The target was phosphoribosylglycinamide formyltransferase from Verrucomicrobiota.

Target sequence: MRIGILGSGSGSNLQAIIDAIEAGTLDATLALVLSDVPDAFILERARRHGIPTGVIDCHGFKTKFPLESQFQTAADLKSADCDLICLAGFMRLVKDPLLKAFPQSILNIHPSLLPAFPGIAAWRQALDAGVSETGCTVHHVDAGMDTGPILLQAKVPILADDTAESLHARIQVEEHRLYPEAIRLLLKQRVH

Starting minibinder sequence: MTLAEILAAARELDEIPGNYDPEYVQFYGPEAMRRYLAERPGRPLTEAERARLDRLVDAFFAL

A model of the two together, with the target as the first chain:
């Protein structure tokens, strides 16, 4: 299985996937890592591990994922023979050019127990809501935001003295375990 | 179609005002929506414009 990664930031989930592959617990190849942010640390992580990188040119759009950019991204991922696309802190909405190019083959990890707290800063939403438990969810990406079929979830307790930062860090520890596990699950389900 | 032709046609759709994602409001709230729309003031794609996108997707899959 050849994996493509899209990310906009630090790429700690990419690092967790790299670590699992290097430890021999995940039988996959990271074929290409792309970012819409040219100096994003996720690209540096990939380069340090000899993984091909590229930049997604969004043509001056700060938040929108242009259709032209989505077609180009799909072409780059196909040229790298990617079978599975994993979003790792990617901040733009994936739509039909990518969804149709990789049907049922795009994953995301979200820092809540979906369907609870969809959207940005889900750990802050959970903390503000006063719930005692949150978590993270790996799901298939569809046309909606955080609405695709759930693959795996993990629960994370919210502690009385949590800040947004301490809660987010605790969720990230579980994300780093859960994302490689979800990819292993898909590998077991795939048939040649 | 070639990839270059698909990209050029997609760019034309990207330039249509109002090519916005309504889920953005739910996700980022009203202030973020105002910033999002300021990138491209406008409207959702019409049925005809959506059909153009669907044909580009089909052409891409056939490459």
């Amino acid at each position: 299985m050849r994996i493509g990664i899209l990310g906009s930031g630090s790429g700690s989930n990419l690092q967790a996937i790299i670590d699992a592959i290097e430890a021999g617990t995940l039988d996959a190849t990271l074929a290409l890592v792309l970012s819409d942010v040219p100096d994003a640390f996720i690209l540096e992580r990939a380069r340090r591990h000899g993984i091909p990188t590229g930049v997604i040119d969004c043509h001056g759009f700060k938040t929108k994922f242009p259709l032209e950019s989505q077609f180009q991204t799909a072409a780059d991922l196909k040229s790298a023979d990617c079978d599975l696309i994993c979003l790792a802190g990617f901040m733009r909405l994936v739509k039909d050019p990518l969804l149709k190019a990789f049907p049922q083959s795009i994953l995301n990890i979200h820092p809540s127990l979906l369907p609870a707290f969809p959207g940005i800063a889900a750990w802050r939403q959970a903390l503000d809501a006063g719930v005692s438990e949150t978590g993270c969810t790996v799901h298939h990406v569809d046309a909606g935001m955080d609405t695709g079929p759930i693959l795996l979830q993990a629960k994370v307790p919210i502690l009385a003295d949590d800040t947004a930062e301490s809660l987010h860090a605790r969720i990230q520890v579980e994300e780093h375990r859960l994302y490689p596990e979800a990819i292993r699950l898909l590998l077991k389900q795939r048939v040649h | 179609m070639t990839l270059a032709e698909i990209l050029a046609a997609a760019r034309e759709l990207d330039e249509i005002p109002g090519n916005y994602d309504p889920e953005y409001v739910q996700f980022y709230g009203p202030e973020a929506m105002r910033r999002y729309l300021a990138e491209r003031p406008g409207r959702p794609l019409t049925e005809a414009e959506r059909a153009r996108l669907d044909r580009l997707v089909d052409a891409f899959f056939a490459l």

Every structure and binding outcome described here was predicted by computation, and none was measured.

The first candidate was R40L+L53I, and the predicted consequence was greatly weakened binding. In the starting binder, loop residue R40 rested against target F61, while L53 in helix 4 lay on target L67 and F71. The variant could not be placed reliably on the target. Either the lost charge or isoleucine's different branching may have been responsible. The starting design remained the parent sequence, the best so far and the base for further replacements.

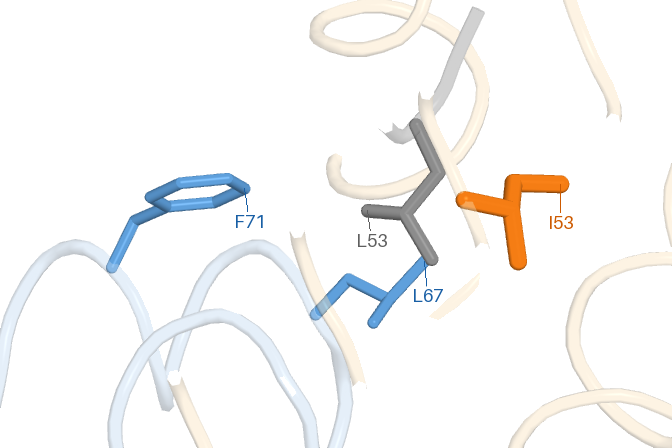
L53I is overlaid on the parent's pose, with the old side chain gray, the new one orange, and target L67 and F71 blue. Each close-up shows one of several predicted models, with close polar atoms joined by dashes; the text follows the consensus of the predictions, so the two can differ.

So here was the deal with D14V+R50H: it was predicted to bind far worse. Binder D14, in helix 1, had formed a salt bridge with target K64 and hydrogen bonds to the backbone of target L67 and E68. Binder R50, in helix 4, had paired with target D96. Valine's side chain cannot hydrogen bond and histidine is mostly neutral, which may explain why no dependable complex emerged.

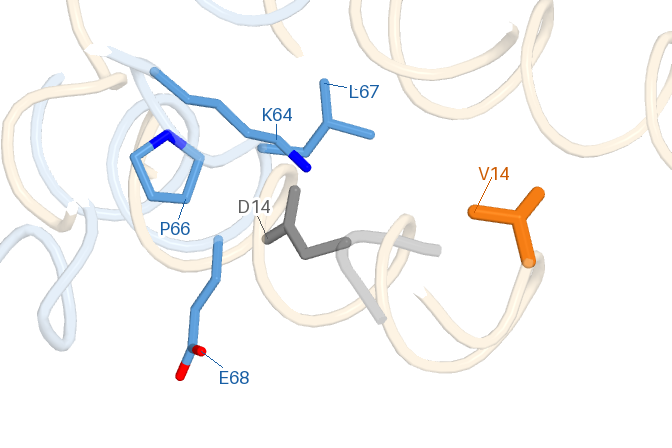
D14V is overlaid on the parent's pose beside target K64, P66, L67 and E68.

When L7H+D14N went into the binder, predicted affinity fell sharply, and the binding arrangement became uncertain. Binder L7, in helix 1, had nestled against target E68, F71 and Q72, where a polar ring probably fitted less well. Asparagine kept roughly the shape of D14 but lacked the charge that attracted target K64. Either loss could have mattered.

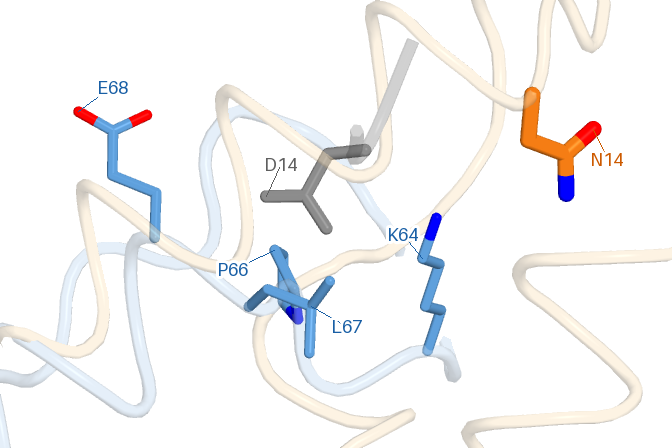
D14N is overlaid on the parent's pose near target K64, P66, L67 and E68.

The computed consequence of I6V+F60D was much weaker binding. Binder I6 in helix 1 and F60 in helix 4 had both touched target F71, with F60 also covering target A74 and A75. This candidate shortened one hydrophobic side chain and made the other an acid, which is costly to bury. That was a plausible cause, though there was no trustworthy structure to check it against.

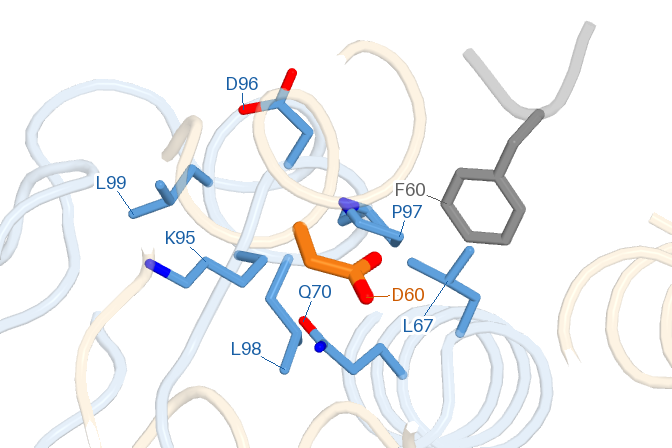
F60D is overlaid on the parent's pose, with target residues including L67, Q70, D96 and P97.

With D54E+V57I, the story was that the binder was predicted to bind better. Both positions lay in helix 4. Binder D54 had sat close to target D96, acid beside acid, whereas E54 made no persistent contact. I57 kept valine's partners, target F71, D96 and K100, with a slightly larger side chain. Elsewhere, binder F61 gained contact with target K100, and binder D21 lost its contact with target L93. Less repulsion, fuller packing or both could explain the gain. This candidate became the parent sequence.

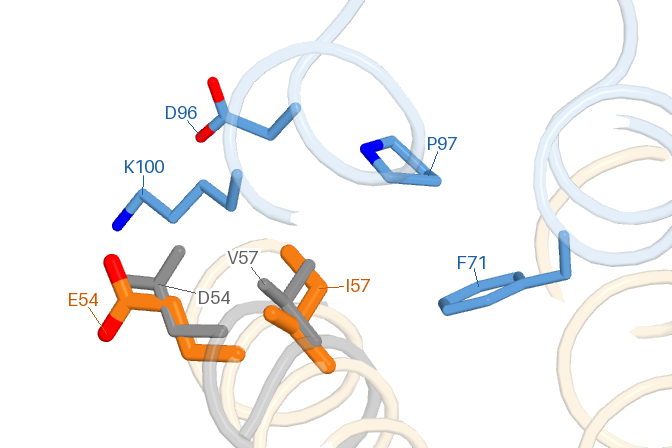
D54E+V57I is shown with target F71, D96, P97 and K100.

With L3V+I57M put into that new parent, modelled affinity fell. Binder L3, in helix 1, had reached target A75, and the shorter valine no longer did. M57 kept isoleucine's contacts and added target P97. The lost packing at position 3 was a possible culprit, and the parent sequence stayed as it was.

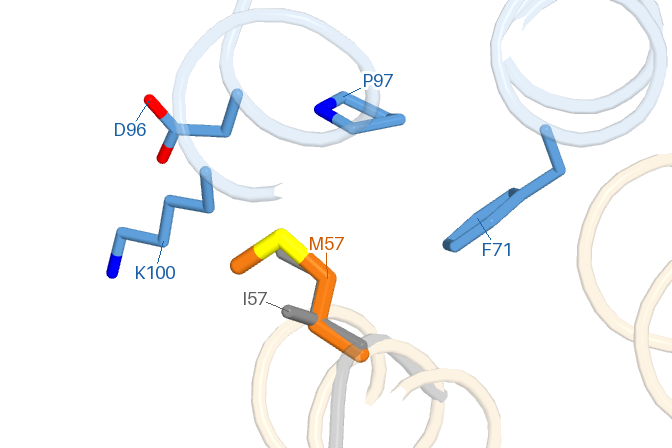
I57M is shown among target F71, D96, P97 and K100.

The result of F27I+I57M was roughly preserved binding in the prediction. Binder F27, in helix 2, had touched target G119 and M145, while I27 kept only M145. M57 again reached target P97, and binder Y36 picked up target K64. Since I57M was tolerated here, L3V looked the likelier cause of the previous decline, although the two replacements in this candidate might have offset each other. Neither was kept.

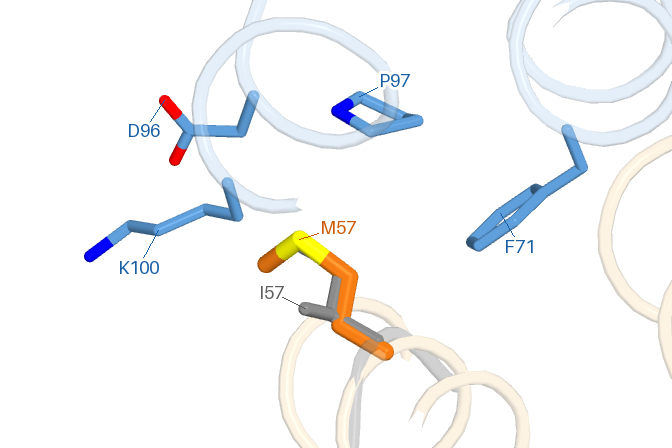
I57M appears beside target F71, D96, P97 and K100.

Here was how Q26R+F27Y fared: it was expected to bind worse. In helix 2, binder Q26 had only grazed target M145, next to where F27 met target G119 and M145. The candidate added a positive charge and a hydroxyl near this patch, but its placement was too uncertain for contacts to explain the decline.

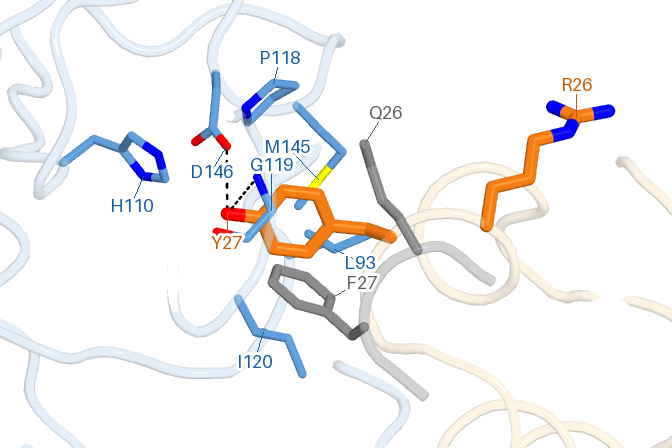
Q26R+F27Y is shown with target residues including L93, G119, I120 and M145.

When R11K+E23Y entered the binder, computed affinity dropped steeply. Binder R11 in helix 1 had formed a salt bridge with target E68, and E23 in helix 2 had done so with target K95. Lysine kept the charge with a shorter reach, while tyrosine gave up the charge altogether. With no convincing complex, their effects could not be separated.

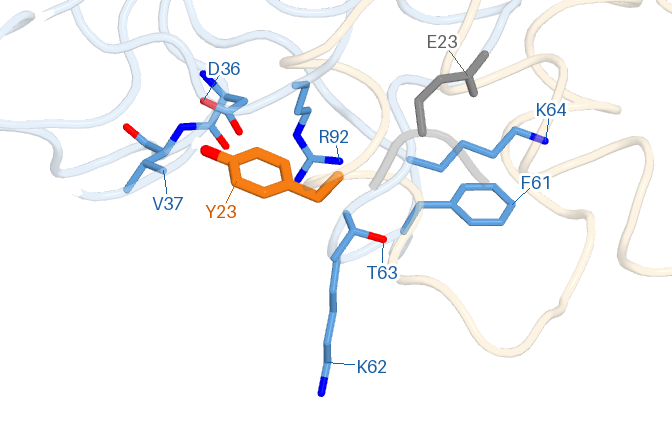
E23Y is overlaid on the parent's pose, with target residues including K62, T63, K64 and R92.

N19G+M33A brought a large predicted weakening of binding. Binder N19, in a loop, had leaned on target K64, while M33 in helix 3 had no lasting contact with the target. The variant found no well-defined position. A more flexible loop or poorer packing within the binder might have been responsible, but the interface contacts alone said little.

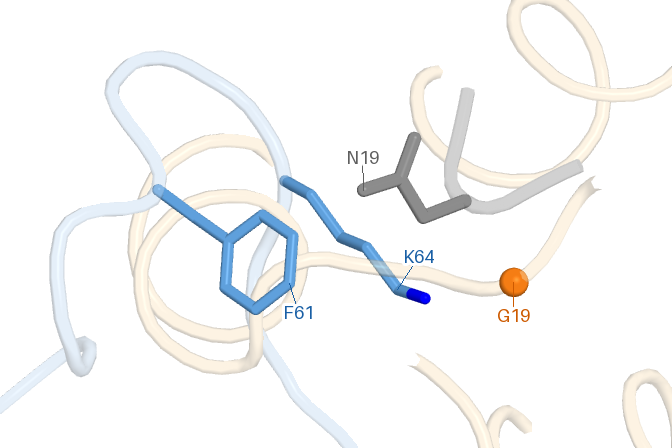
N19G is overlaid on the parent's pose next to target F61 and K64.

As for F27Y+L56F, it was modelled to bind far worse, with no clear docking arrangement. Binder L56, in helix 4, belonged to the cluster around target F71, where a bulky ring may have caused crowding. Tyrosine at binder position 27, formerly against target G119 and M145, again accompanied a decline, but it had not been tested alone.

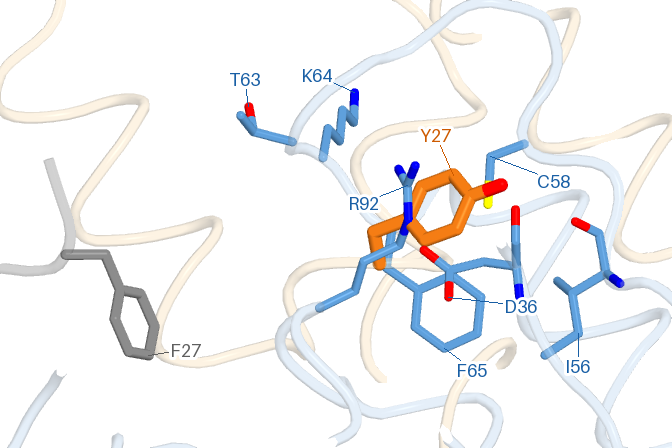
F27Y is overlaid on the parent's pose, with target residues including T63, K64, F65 and R92.

Once A10W+F27L was in the binder, predicted affinity plunged. Binder A10, in helix 1, had fitted against target L67, E68 and F71, probably leaving no room for tryptophan. Leucine also removed the ring that had met target G119 and M145. No reliable structure resulted, but the earlier tolerance of isoleucine at position 27 cast more suspicion on A10W.

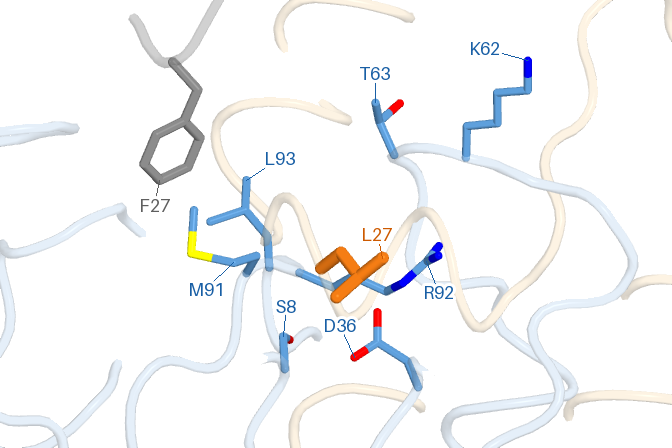
F27L is overlaid on the parent's pose, with target residues including M91, R92 and L93.

The consequence of I6L+R50E+F60L was far weaker predicted binding and an unresolved placement. Binder I6 and F60 had both helped enclose target F71, and the leucines changed their shapes. R50E put an acid where arginine had paired with target D96. Poorer packing and charge repulsion could each have contributed.

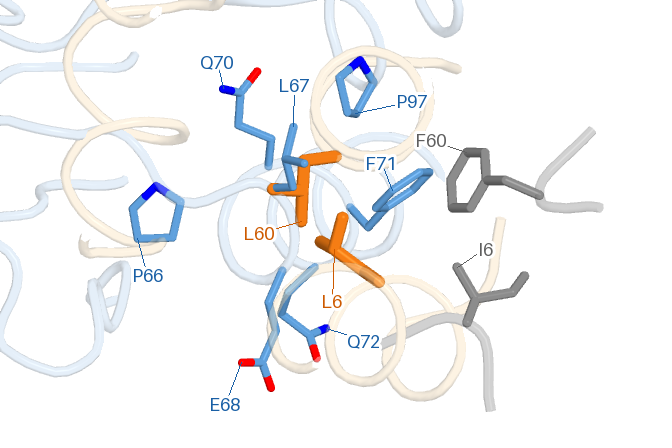
I6L+F60L is overlaid on the parent's pose, with target residues including L67, F71 and Q72.

The deal with E23F+R40L was that it was computed to bind far worse. Binder E23 had paired with target K95, while R40 only brushed target F61 in this parent. Both charged side chains became hydrophobic, and no credible complex appeared. Both aromatic replacements of E23 had now accompanied large losses, suggesting, without isolating it, a role for that salt bridge.

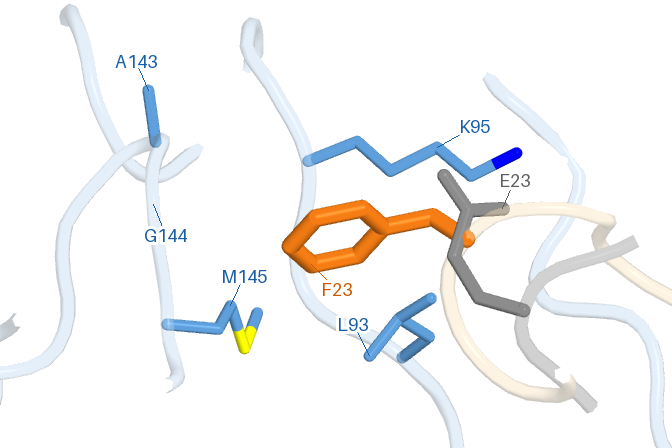
E23F is shown with target L93, K95, A143, G144 and M145.

When R11Y+F61L went in, predicted affinity rose. Binder Y11 gave up arginine's salt bridge to target E68 but still lay against that residue and also reached target H59. In helix 4, binder L61 kept contact with target K100 and let go of A101, which binder F60 picked up. Binder F27 gained target L93, and binder D14 no longer sat close to the like charge of target E68. Neither replacement could be credited alone, and both were carried into the new parent sequence.

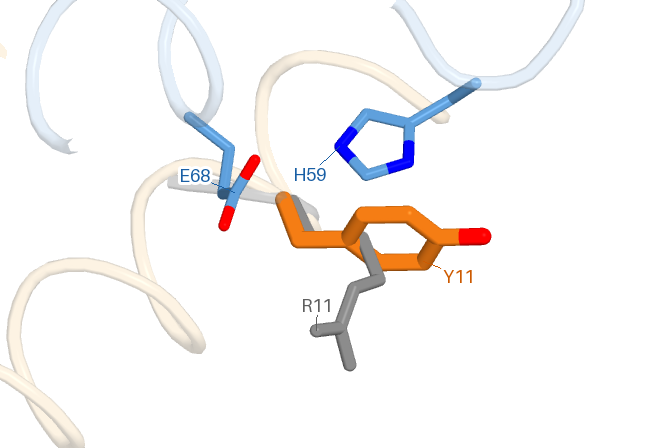
R11Y is shown beside target H59 and E68.

The modelled effect of N19D+Y28L+E39H was severely weakened binding. In this parent, binder N19 made a backbone hydrogen bond with target K64, and E39 in helix 3 just skimmed target K62. Binder Y28, in helix 2, rested on target M91 and hydrogen bonded to its backbone, which leucine's side chain could not do. That may have mattered, but the variant's position was too doubtful to tell.

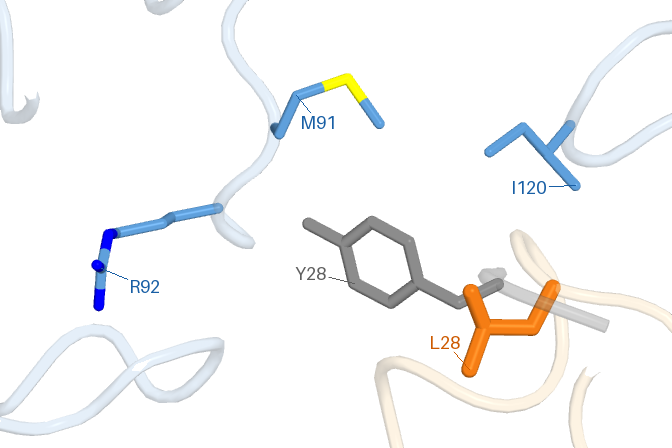
Y28L is shown with target M91, R92 and I120.

Here was the story with A10S+D21K: it was predicted to bind far worse, with no settled arrangement on the target. Serine brought a hydroxyl into the snug site against target L67, E68 and F71. Binder loop residue D21 had formed a salt bridge with target K95, so lysine would be expected to turn attraction into repulsion. Either change could have hurt.

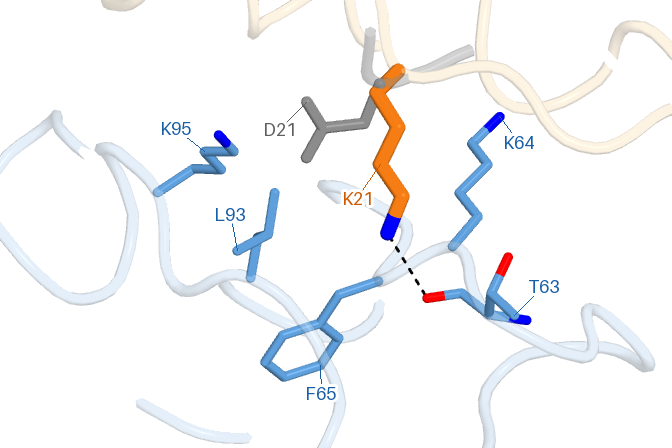
D21K is shown with target T63, K64, F65, L93 and K95.

When Y11R+P17E+F27K was put into the binder, predicted affinity rose greatly. Restoring R11 gave up target H59 and recovered the salt bridge with target E68. At the end of helix 1, P17 had made no regular contact, whereas E17 paired with target K64. Binder K27 kept target M145, traded L93 for I120, and hydrogen bonded to the backbone of target M91.

The surroundings shifted too. Binder G18 gained a backbone hydrogen bond to target K64, while binder D14 lost its salt bridge to that lysine, touched target F61 and again approached the charge of target E68. Binder R50 lost its pairing with target D96, and binder F60 left target A101. The new polar contacts plausibly outweighed these losses, though no single replacement was isolated. This candidate became the parent sequence.

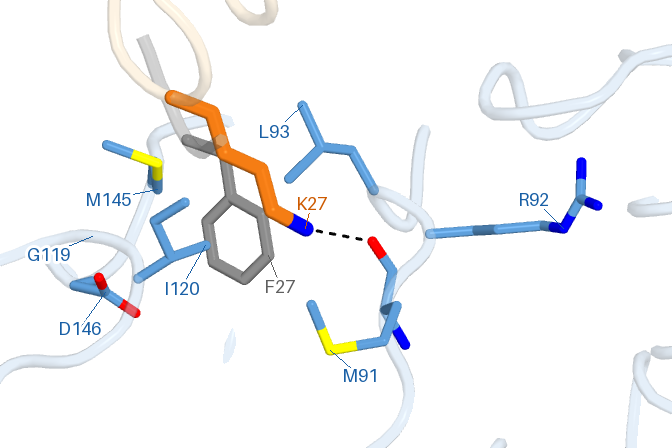
F27K is shown with target residues including M91, L93, I120 and M145.

That parent was the best design overall. It differed from the start by P17E+F27K+D54E+V57I+F61L and was predicted to bind far better, with a confidently modelled interface.

Final sequence: MTLAEILAAARELDEIEGNYDPEYVQKYGPEAMRRYLAERPGRPLTEAERARLERLIDAFLAL

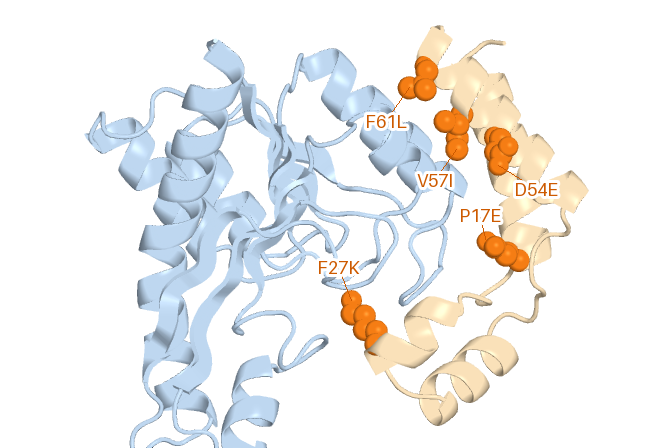
The whole final complex is shown with the target pale blue, the binder pale orange, and the side chains that differ from the start as orange spheres.

So what did this target want from a binder? The predictions favored a closely fitted hydrophobic face over target L67, F71, A74 and A75, built from binder L3, I6, L7, A10 and L13 in helix 1 and L53, L56, I57 and F60 in helix 4. The best designs kept position 10 small, position 3 long enough to reach the target, and position 60 aromatic. Isoleucine suited position 57, methionine appeared tolerable there, and binder L61 extended the face to target K100 and A101.

Around that face, the predictions favored complementary charges and hydrogen bonds to the target's backbone. That meant binder D14 against the backbone of target L67 and E68, an acid at 17 for target K64, and acids at 21 and 23 for target K95. Arginine or tyrosine at 11 could meet target E68, with arginine in the best design. Binder Y24 bonded to the backbone of target T63 and K64, and lysine at 27 offered both a long stem for packing and a donor for the backbone of target M91.

Because replacements always came in groups, the warnings remained inferences. The predictions argued against crowding the cluster around target F71, trimming or reshaping it, or making it polar. They also argued against removing the acids at binder positions 14, 21 and 23, and against holding an acid close to target D96.